The starting design is an antibody Fv modelled against an OB domain-containing protein from Bowdeniella, whose sequence here may be just one domain.

Target: MATSTQHGLPIAEVHPRMRARVAGRVSAVTYRPESRNPQLRARLTDSSGSLDLVFHGRREIAGITPGRHLIATGTVYEENGDIVIFDPEYRLLPSGSLDL

Starting Fv: VH: DVQLQESGPSLVKPSQTLSLTCSVTGDLGSGKILSWIRKFPGNRLEYMGYVTDSGYTYYNPSLKSRISITRDTSKNQYYLDLNSVTTEDTATYYCANRTLDYWGQGTLVTVSA VL: DIVLTQSPATLSVTPGNSVSLSCRASQSVDQFLHWYQQKSHESPRLLIKFASTLVSGIPSRFSGSGSGTDFTLSINSVETEDFGMYFCQQHRKVLRTFGGGTKLEIK

In silico complex, binder last:
């Protein structure tokens, strides 16, 4: 099965330390209110897999909710075995913009 | 931590399908990518492809017409099928994670009439 | 495909001496070059990731340098357990490729 990559790489193809552009649907949003390092985490999912977009210092971001399609760009990191992008640049897309 | 182990037959006849299983203990991580790699006699290593938890695959173009990588998430098992083998497919086969830092022990498959 | 050429094919060394192993890529792989050791009857063991980052648990006598197309693995004061095969591997492209290896053997 192949994923449309008009807007970026398949999530399965990113790896740590690369700067990557990925597109997908937000499948979950979690806020971690830890006082020393609060985080908003959005799981971005495409047909190949998922990664977390992690935003520091925010409790919510308008438009970043489950079901939202978006494009994110940033440097990929590994955190406790997970693939993440911290504080990415992003662009929200209209509903149904991606074939996921 | 994650542990990987290959299993399957050690001898396959030419023209048959080589079928191997990778059993995974623990968690491959959020990417959940399982790779297959083989080492030929003479120490040449070849990346064969991967499968993700969602079923997305990538195959080495040199193998694309013959290779299939699948998984059974309920068993935490991943499978390699290589069709129409020849003696050139004799190799030690490994499974590994996304970044190739966890490898199974490898299993030698000999293709011989 | 990105071709990785390792030299020399075989390197004979007396324990205690230092050695350098070369890996040259046919096109730039940036920092996405990794080094493995493989001893007889074992699976590959990651030594250096991203050209120069020493993997946790690997002795500090191992180090890596380079970027782009020219890479070096250095072993300072080789020990008897260091003998075996050494491979470089690139992940700049989805199709990972490996070098042909350098055999490190006792002189």
């Amino acid at each position: 099965m192949a994923t449309s990559t008009q807007h970026g790489l398949p999530i399965a193809e990113v790896h740590p330390r690369m700067r990557a552009r990925v597109a997908g649907r937000v499948s979950a949003v979690t806020y971690r209110p830890e006082s020393r390092n609060p985080q908003l985490r959005a799981r971005l999912t495409d047909s190949s897999g998922s990664l977390d977009l992690v935003f520091h210092g925010r409790r919510e971001i308008a438009g970043i909710t489950p079901g939202r399609h978006l494009i994110a760009t940033g440097t990929v990191y590994e955190e406790n075995g997970d693939i993440v992008i911290f504080d990415p640049e992003y662009r929200l897309l209209p509903s149904g913009s991606l074939d996921l | 931590d994650v542990q990987l182990q290959e299993s399957g037959p050690s001898l396959v006849k030419p023209s048959q399908t080589l079928s191997l299983t990778c059993s995974v203990t623990g968690d491959l991580g959020s990417g959940k990518i399982l790779s297959w790699i083989r080492k030929f006699p003479g120490n040449r290593l070849e990346y064969m492809g991967y499968v993700t938890d969602s079923g997305y695959t990538y195959y080495n173009p040199s193998l694309k017409s013959r290779i299939s990588i699948t998984r059974d998430t309920s068993k935490n098992q991943y499978y390699l099928d290589l069709n129409s083998v020849t003696t050139e497919d004799t190799a030690t086969y490994y499974c590994a994670n996304r970044t190739l830092d966890y490898w199974g022990q490898g299993t030698l498959v000999t293709v011989s009439a | 495909d990105i071709v990785l050429t390792q030299s020399p094919a075989t390197l004979s060394v007396t324990p205690g001496n230092s050695v350098s192993l070369s890996c040259r890529a046919s096109q730039s792989v940036d920092q996405f070059l990794h080094w493995y050791q493989q001893k007889s009857h074992e699976s590959p063991r990651l030594l250096i990731k991203f050209a120069s980052t020493l993997v946790s648990g690997i002795p500090s006598r191992f180090s890596g340098s380079g970027s782009g197309t020219d890479f070096t693995l250095s072993i300072n004061s080789v020990e008897t357990e260091d003998f075996g095969m050494y491979f470089c591997q690139q992940h700049r492209k989805v199709l990972r490729t490996f070098g042909g290896g350098t055999k490190l053997e006792i002189k």

Residues are numbered sequentially along each chain rather than by an antibody scheme. Every structure and binding effect described here is computed, not measured.

The heavy chain sits over target Ala12, where heavy Ile33, Tyr50 and Tyr56 gather, and reaches target Ser47, Ser48, Asp82 and Ile83. The light chain covers the target from His15 to Met18. Each variant is compared with the template, the best design so far.

## Heavy 54

Heavy p.Ser54Asp gives a large predicted loss. The serine hydrogen-bonds to the backbone of target Ser47 and Ser48, whereas the aspartate variant has no reliable pose. A carboxylate cannot donate hydrogen bonds as a hydroxyl does, and target Asp46 nearby may repel it.

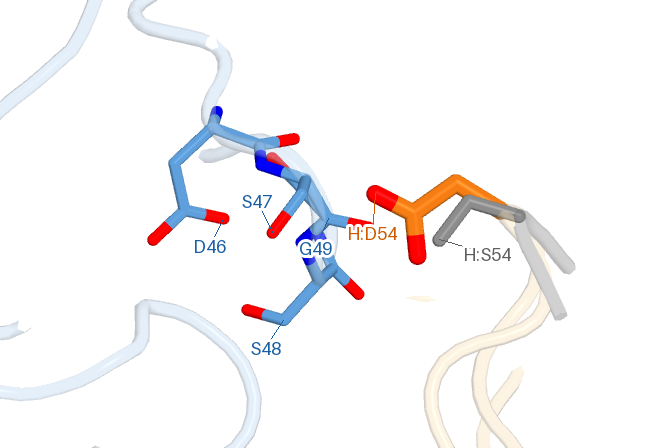
Heavy p.Ser54Asp overlaid on the template pose near target Asp46 to Gly49, with the old side chain gray, the new orange and target residues blue. Each close-up shows one of several predicted models, with close polar atoms joined by dashes; the text goes by what most predictions agree on, which may be fewer bonds.

## Heavy 56, light 31 and 32

Combining heavy p.Tyr56Ser with light p.Gln31Tyr and p.Phe32Asp brings a large predicted loss. In the template, heavy Tyr56 lies against target Pro10, Ala12 and Ser48, light Gln31 hydrogen-bonds to target Arg17, and light Phe32 covers target His15, Arg17 and Met18. The variant cannot be placed confidently. Removing both rings plausibly costs packing, but the blame cannot be divided.

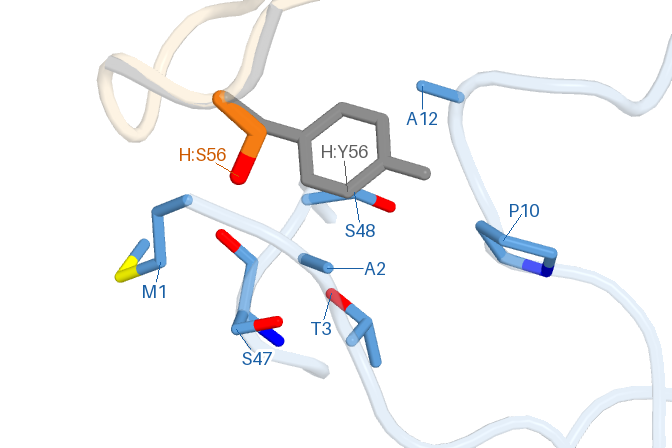
Heavy p.Tyr56Ser overlaid on the template pose, with target residues including Pro10, Ala12 and Ser48.

## Heavy 29

With heavy p.Gly29Asp, the predicted loss is large. The glycine only grazes target Gly81 and Asp82, and its replacement leaves the pose uncertain. Aspartate may crowd this acidic loop or restrict a backbone that needs glycine's freedom.

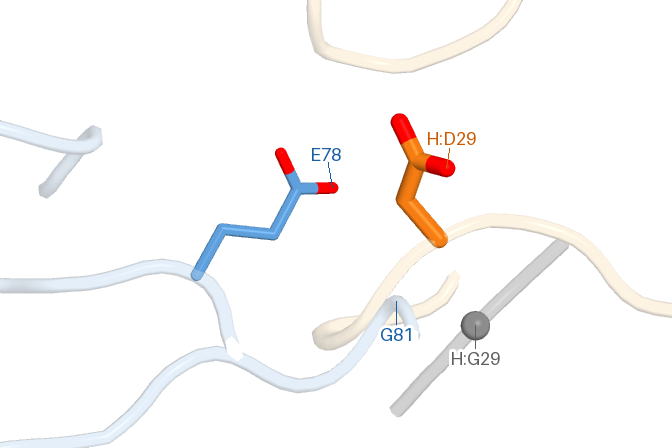
Heavy p.Gly29Asp overlaid on the template pose near target Glu78 and Gly81.

## Methionine at light 32

Light p.Phe32Met produces a large predicted loss. The ring spans target His15, Arg17 and Met18, and no dependable pose emerges with methionine. A flexible hydrophobic chain is probably a poor substitute for that flat face.

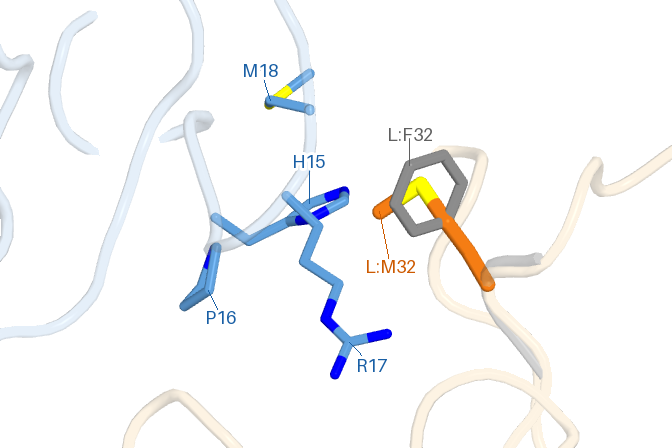
Light p.Phe32Met overlaid on the template pose beside target His15 to Met18.

## Tyrosine at heavy 99

Heavy p.Thr99Tyr yields a predicted gain and becomes the template. Threonine scarcely reaches target Pro16, whereas tyrosine rests against both His15 and Pro16, probably filling unused space. Heavy Tyr50 also acquires a hydrogen bond to target Glu13. Meanwhile, heavy Ser30 loses its packing on target Asp82 and its bond to Ile83, and heavy Thr52 its bond to target Ser48.

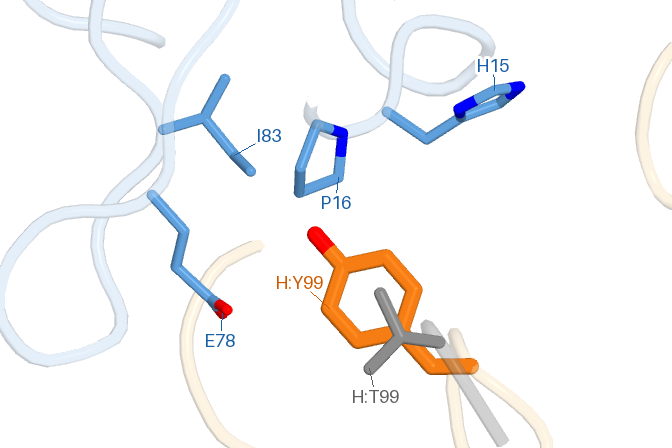
Heavy p.Thr99Tyr with target His15, Pro16, Glu78 and Ile83.

## Isoleucine at light 32

A large predicted loss follows light p.Phe32Ile. The phenylalanine's contacts with target His15, Arg17 and Met18 give way to an uncertain pose. As with methionine, hydrophobicity alone seems insufficient.

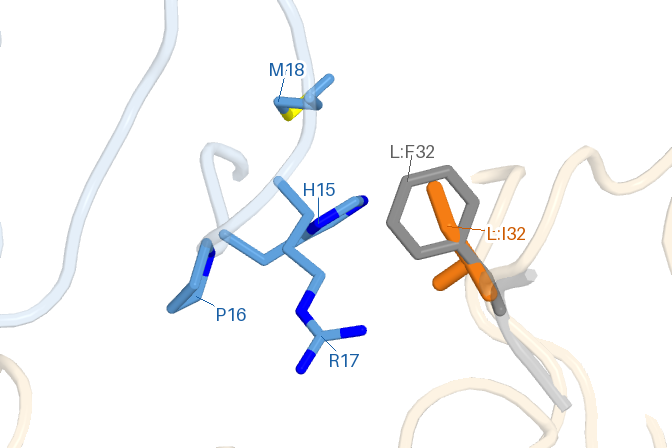
Light p.Phe32Ile beside target His15 to Met18.

## Heavy 31

Heavy p.Gly31Ser leaves predicted binding essentially unchanged, and the template stays. Neither residue makes lasting contact with the target, so the hydroxyl apparently has nothing to engage.

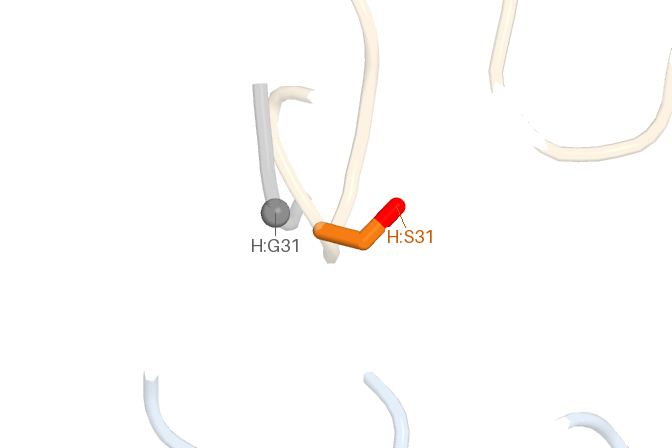
Heavy p.Gly31Ser, with no target residue close enough to show.

## Phenylalanine at light 91

For light p.His91Phe the result is a predicted gain, and the substitution is carried forward. Both rings lie against target His15, although the hydrogen bond from the light-chain backbone to His15 drops out in this model. Heavy Arg98 gains packing against target Ala12. A larger, less polar ring may simply seat His15 better.

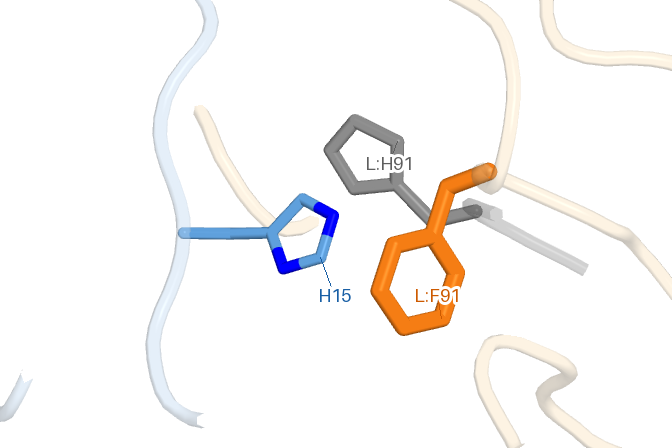
Light p.His91Phe beside target His15.

## Tyrosine at light 32

Light p.Phe32Tyr incurs a large predicted loss. Tyrosine keeps the contact with target His15 but gives up Arg17 and Met18. The added hydroxyl may not fit, displacing the ring. Together with methionine and isoleucine, this suggests a need for phenylalanine's particular shape.

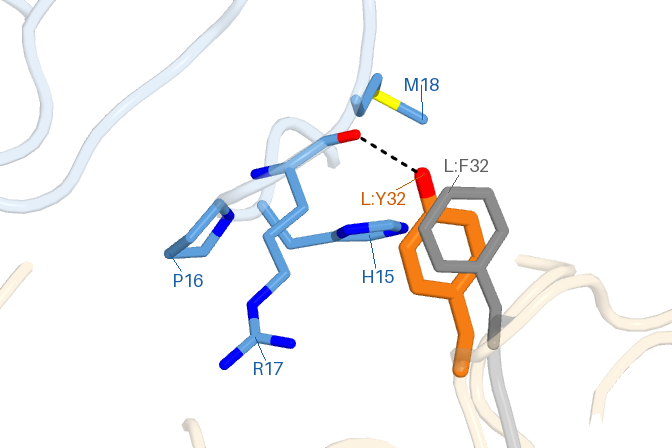
Light p.Phe32Tyr beside target His15 to Met18.

## Heavy 50 and 56, light 32

Heavy p.Tyr50Lys and p.Tyr56Ile, together with light p.Phe32Tyr, give a large predicted loss. The template's heavy Tyr50 contacts target Ala12 and Glu13, while heavy Tyr56 now covers target Pro10, Ser47 and Ser48. The variant has no trustworthy pose. Since the light substitution is already costly alone, this says little about either heavy position.

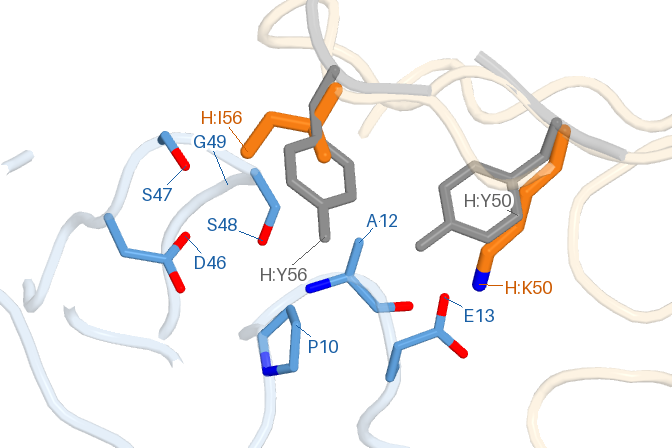
Heavy p.Tyr56Ile and p.Tyr50Lys overlaid on the template pose near target Pro10, Ala12, Glu13 and Ser48.

## Heavy 98

The predicted loss from heavy p.Arg98Phe is large. Arginine hydrogen-bonds to the backbone of target Ile11, Ala12 and Val14, around a short helical turn. Phenylalanine has no side-chain donors to offer those carbonyls, which probably explains why the pose becomes uncertain.

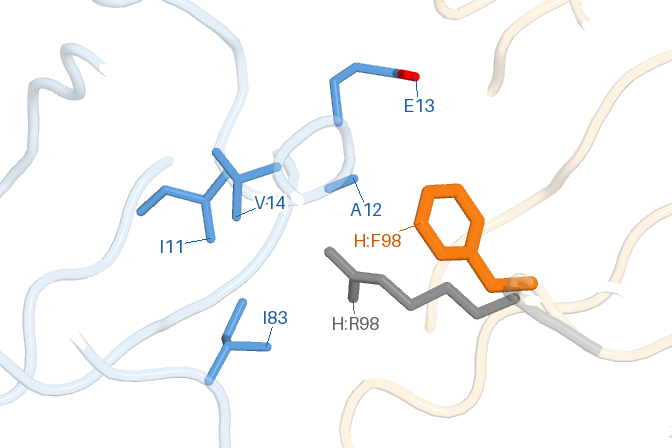
Heavy p.Arg98Phe overlaid on the template pose near target Ile11 to Val14 and Ile83.

## Heavy 52 and 58, light 53

Heavy p.Thr52Ser and p.Tyr58Arg, with light p.Thr53Glu, deliver a predicted gain, and all three enter the template. Heavy Ser52 hydrogen-bonds to the backbone of target Ser48, which threonine was only brushing. Heavy Arg58 turns a marginal contact with target Glu13 into a salt bridge. Light Glu53 replaces a hydrogen bond to target Arg17 with another salt bridge.

Elsewhere, heavy Ser30 and Arg98 settle against target Ile83 and heavy Tyr99 hydrogen-bonds to target Glu78, while light Gln31 releases target Arg17. Charge pairing is a plausible explanation, but no single substitution can take the credit.

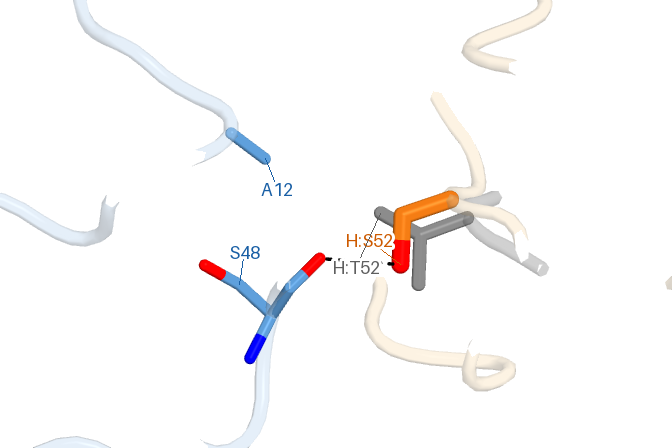
Heavy p.Thr52Ser with target Ala12 and Ser48.

## Methionine at light 91

Light p.Phe91Met results in a predicted loss. Both residues pack against target His15 and hydrogen-bond to it through their backbone, a bond the current template has recovered. Only the contact between heavy Arg98 and target Ile83 disappears. The local contacts do not explain the difference, though a rigid nonpolar ring may support His15 better.

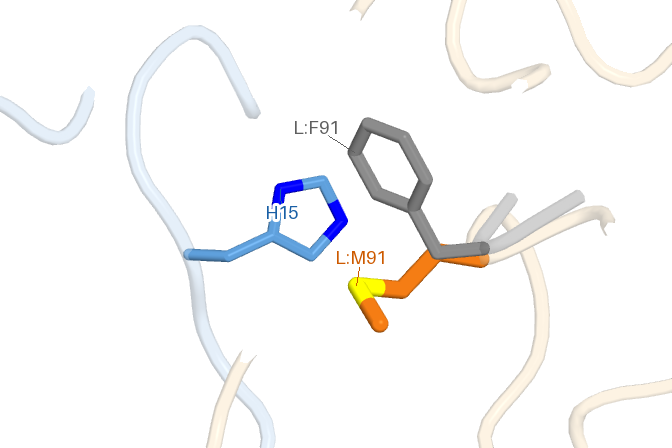
Light p.Phe91Met beside target His15.

## Heavy 30 and 99, light 53

Making heavy p.Ser30Thr, heavy p.Tyr99Asn and light p.Glu53Thr together causes a large predicted loss. Heavy Thr30 keeps target Ile83 and adds packing against Asp82 and hydrogen bonding to Gly81. Heavy Asn99, however, abandons target His15 and Pro16 and barely reaches Glu78. Light Thr53 reduces the salt bridge with target Arg17 to a hydrogen bond, and light Gln31 rejoins that arginine.

Heavy Arg98 also loses its bond to target Ile11 and its packing against Ala12 and Ile83. The new peripheral contacts apparently cannot offset what is given up.

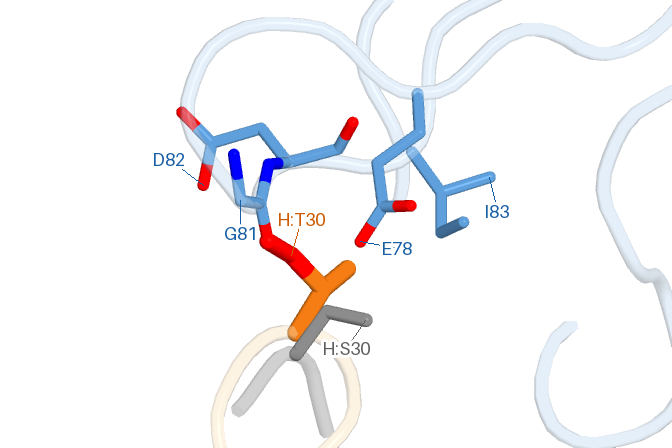
Heavy p.Ser30Thr with target Glu78, Gly81, Asp82 and Ile83.

## Heavy 50

Heavy p.Tyr50Arg leads to a large predicted loss. Tyrosine packs against target Ala12 and Glu13 and hydrogen-bonds to the latter, while the arginine variant finds no convincing pose. A positive charge near Glu13 looks attractive, but heavy Arg58 already supplies one, and the ring's packing probably matters more.

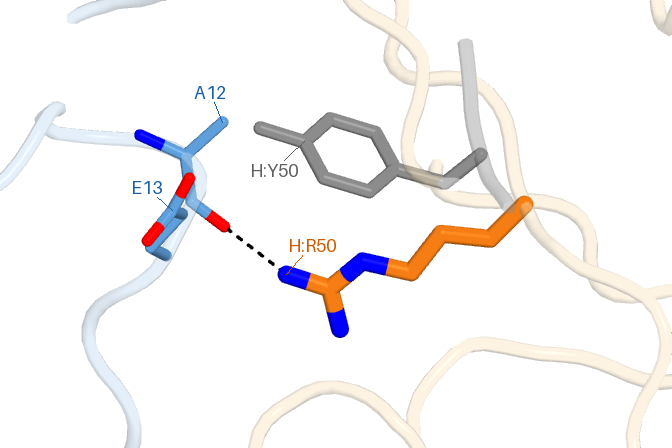
Heavy p.Tyr50Arg overlaid on the template pose beside target Ala12 and Glu13.

## Asparagine at heavy 99

Alone, heavy p.Tyr99Asn gives a predicted loss. Tyrosine's packing against target His15 and Pro16 and its bond to Glu78 dwindle to glancing contacts with Pro16 and Glu78. Heavy Arg98 again loses its bond to target Ile11 and its packing against Ala12, although heavy Ser30 gains a backbone bond to target Gly81. Like threonine, asparagine seems too short. The loss is milder than in the preceding combination, suggesting that one or both of its other substitutions added to the cost.

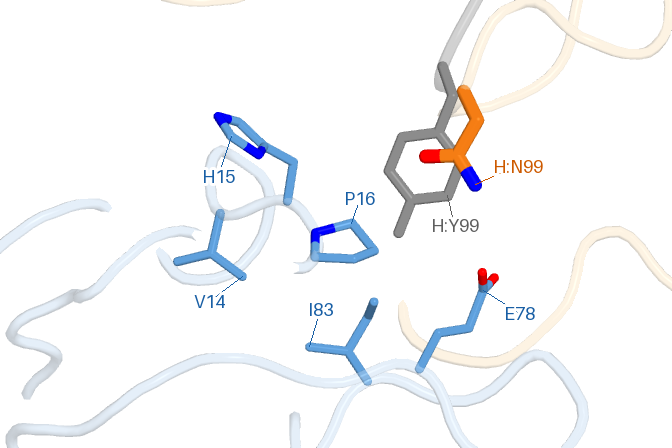
Heavy p.Tyr99Asn with target Val14 to Pro16, Glu78 and Ile83.

## The final design and its target

The best design carries heavy p.Thr52Ser, p.Tyr58Arg and p.Thr99Tyr with light p.Thr53Glu and p.His91Phe. Its interface is modelled confidently, with a large predicted gain over the start.

Final Fv: VH: DVQLQESGPSLVKPSQTLSLTCSVTGDLGSGKILSWIRKFPGNRLEYMGYVSDSGYTRYNPSLKSRISITRDTSKNQYYLDLNSVTTEDTATYYCANRYLDYWGQGTLVTVSA VL: DIVLTQSPATLSVTPGNSVSLSCRASQSVDQFLHWYQQKSHESPRLLIKFASELVSGIPSRFSGSGSGTDFTLSINSVETEDFGMYFCQQFRKVLRTFGGGTKLEIK

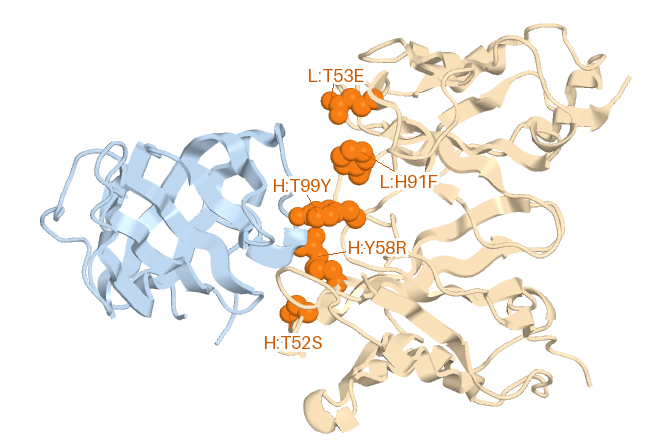
The final complex, with the target pale blue, the Fv pale orange and side chains that differ from the start as orange spheres.

The predictions favor aromatic rings around target His15 to Met18: phenylalanine at light 32 and 91, and tyrosine at heavy 99. At the target's helical turn, they favor heavy Arg98 for backbone hydrogen bonding and heavy Tyr50 against Ala12 and Glu13. Small hydroxyls at heavy 52 and 54 suit the target's Ser47–Ser48 loop, and opposite charges at heavy 58 and light 53 suit target Glu13 and Arg17, although the changes at 52, 58 and 53 are supported only as a group.

The predictions disfavor aspartate at heavy 29 or 54, a ring in place of heavy Arg98, and trading the key aromatic residues for flexible or short side chains. At light 32, even an added hydroxyl is predicted to cost binding.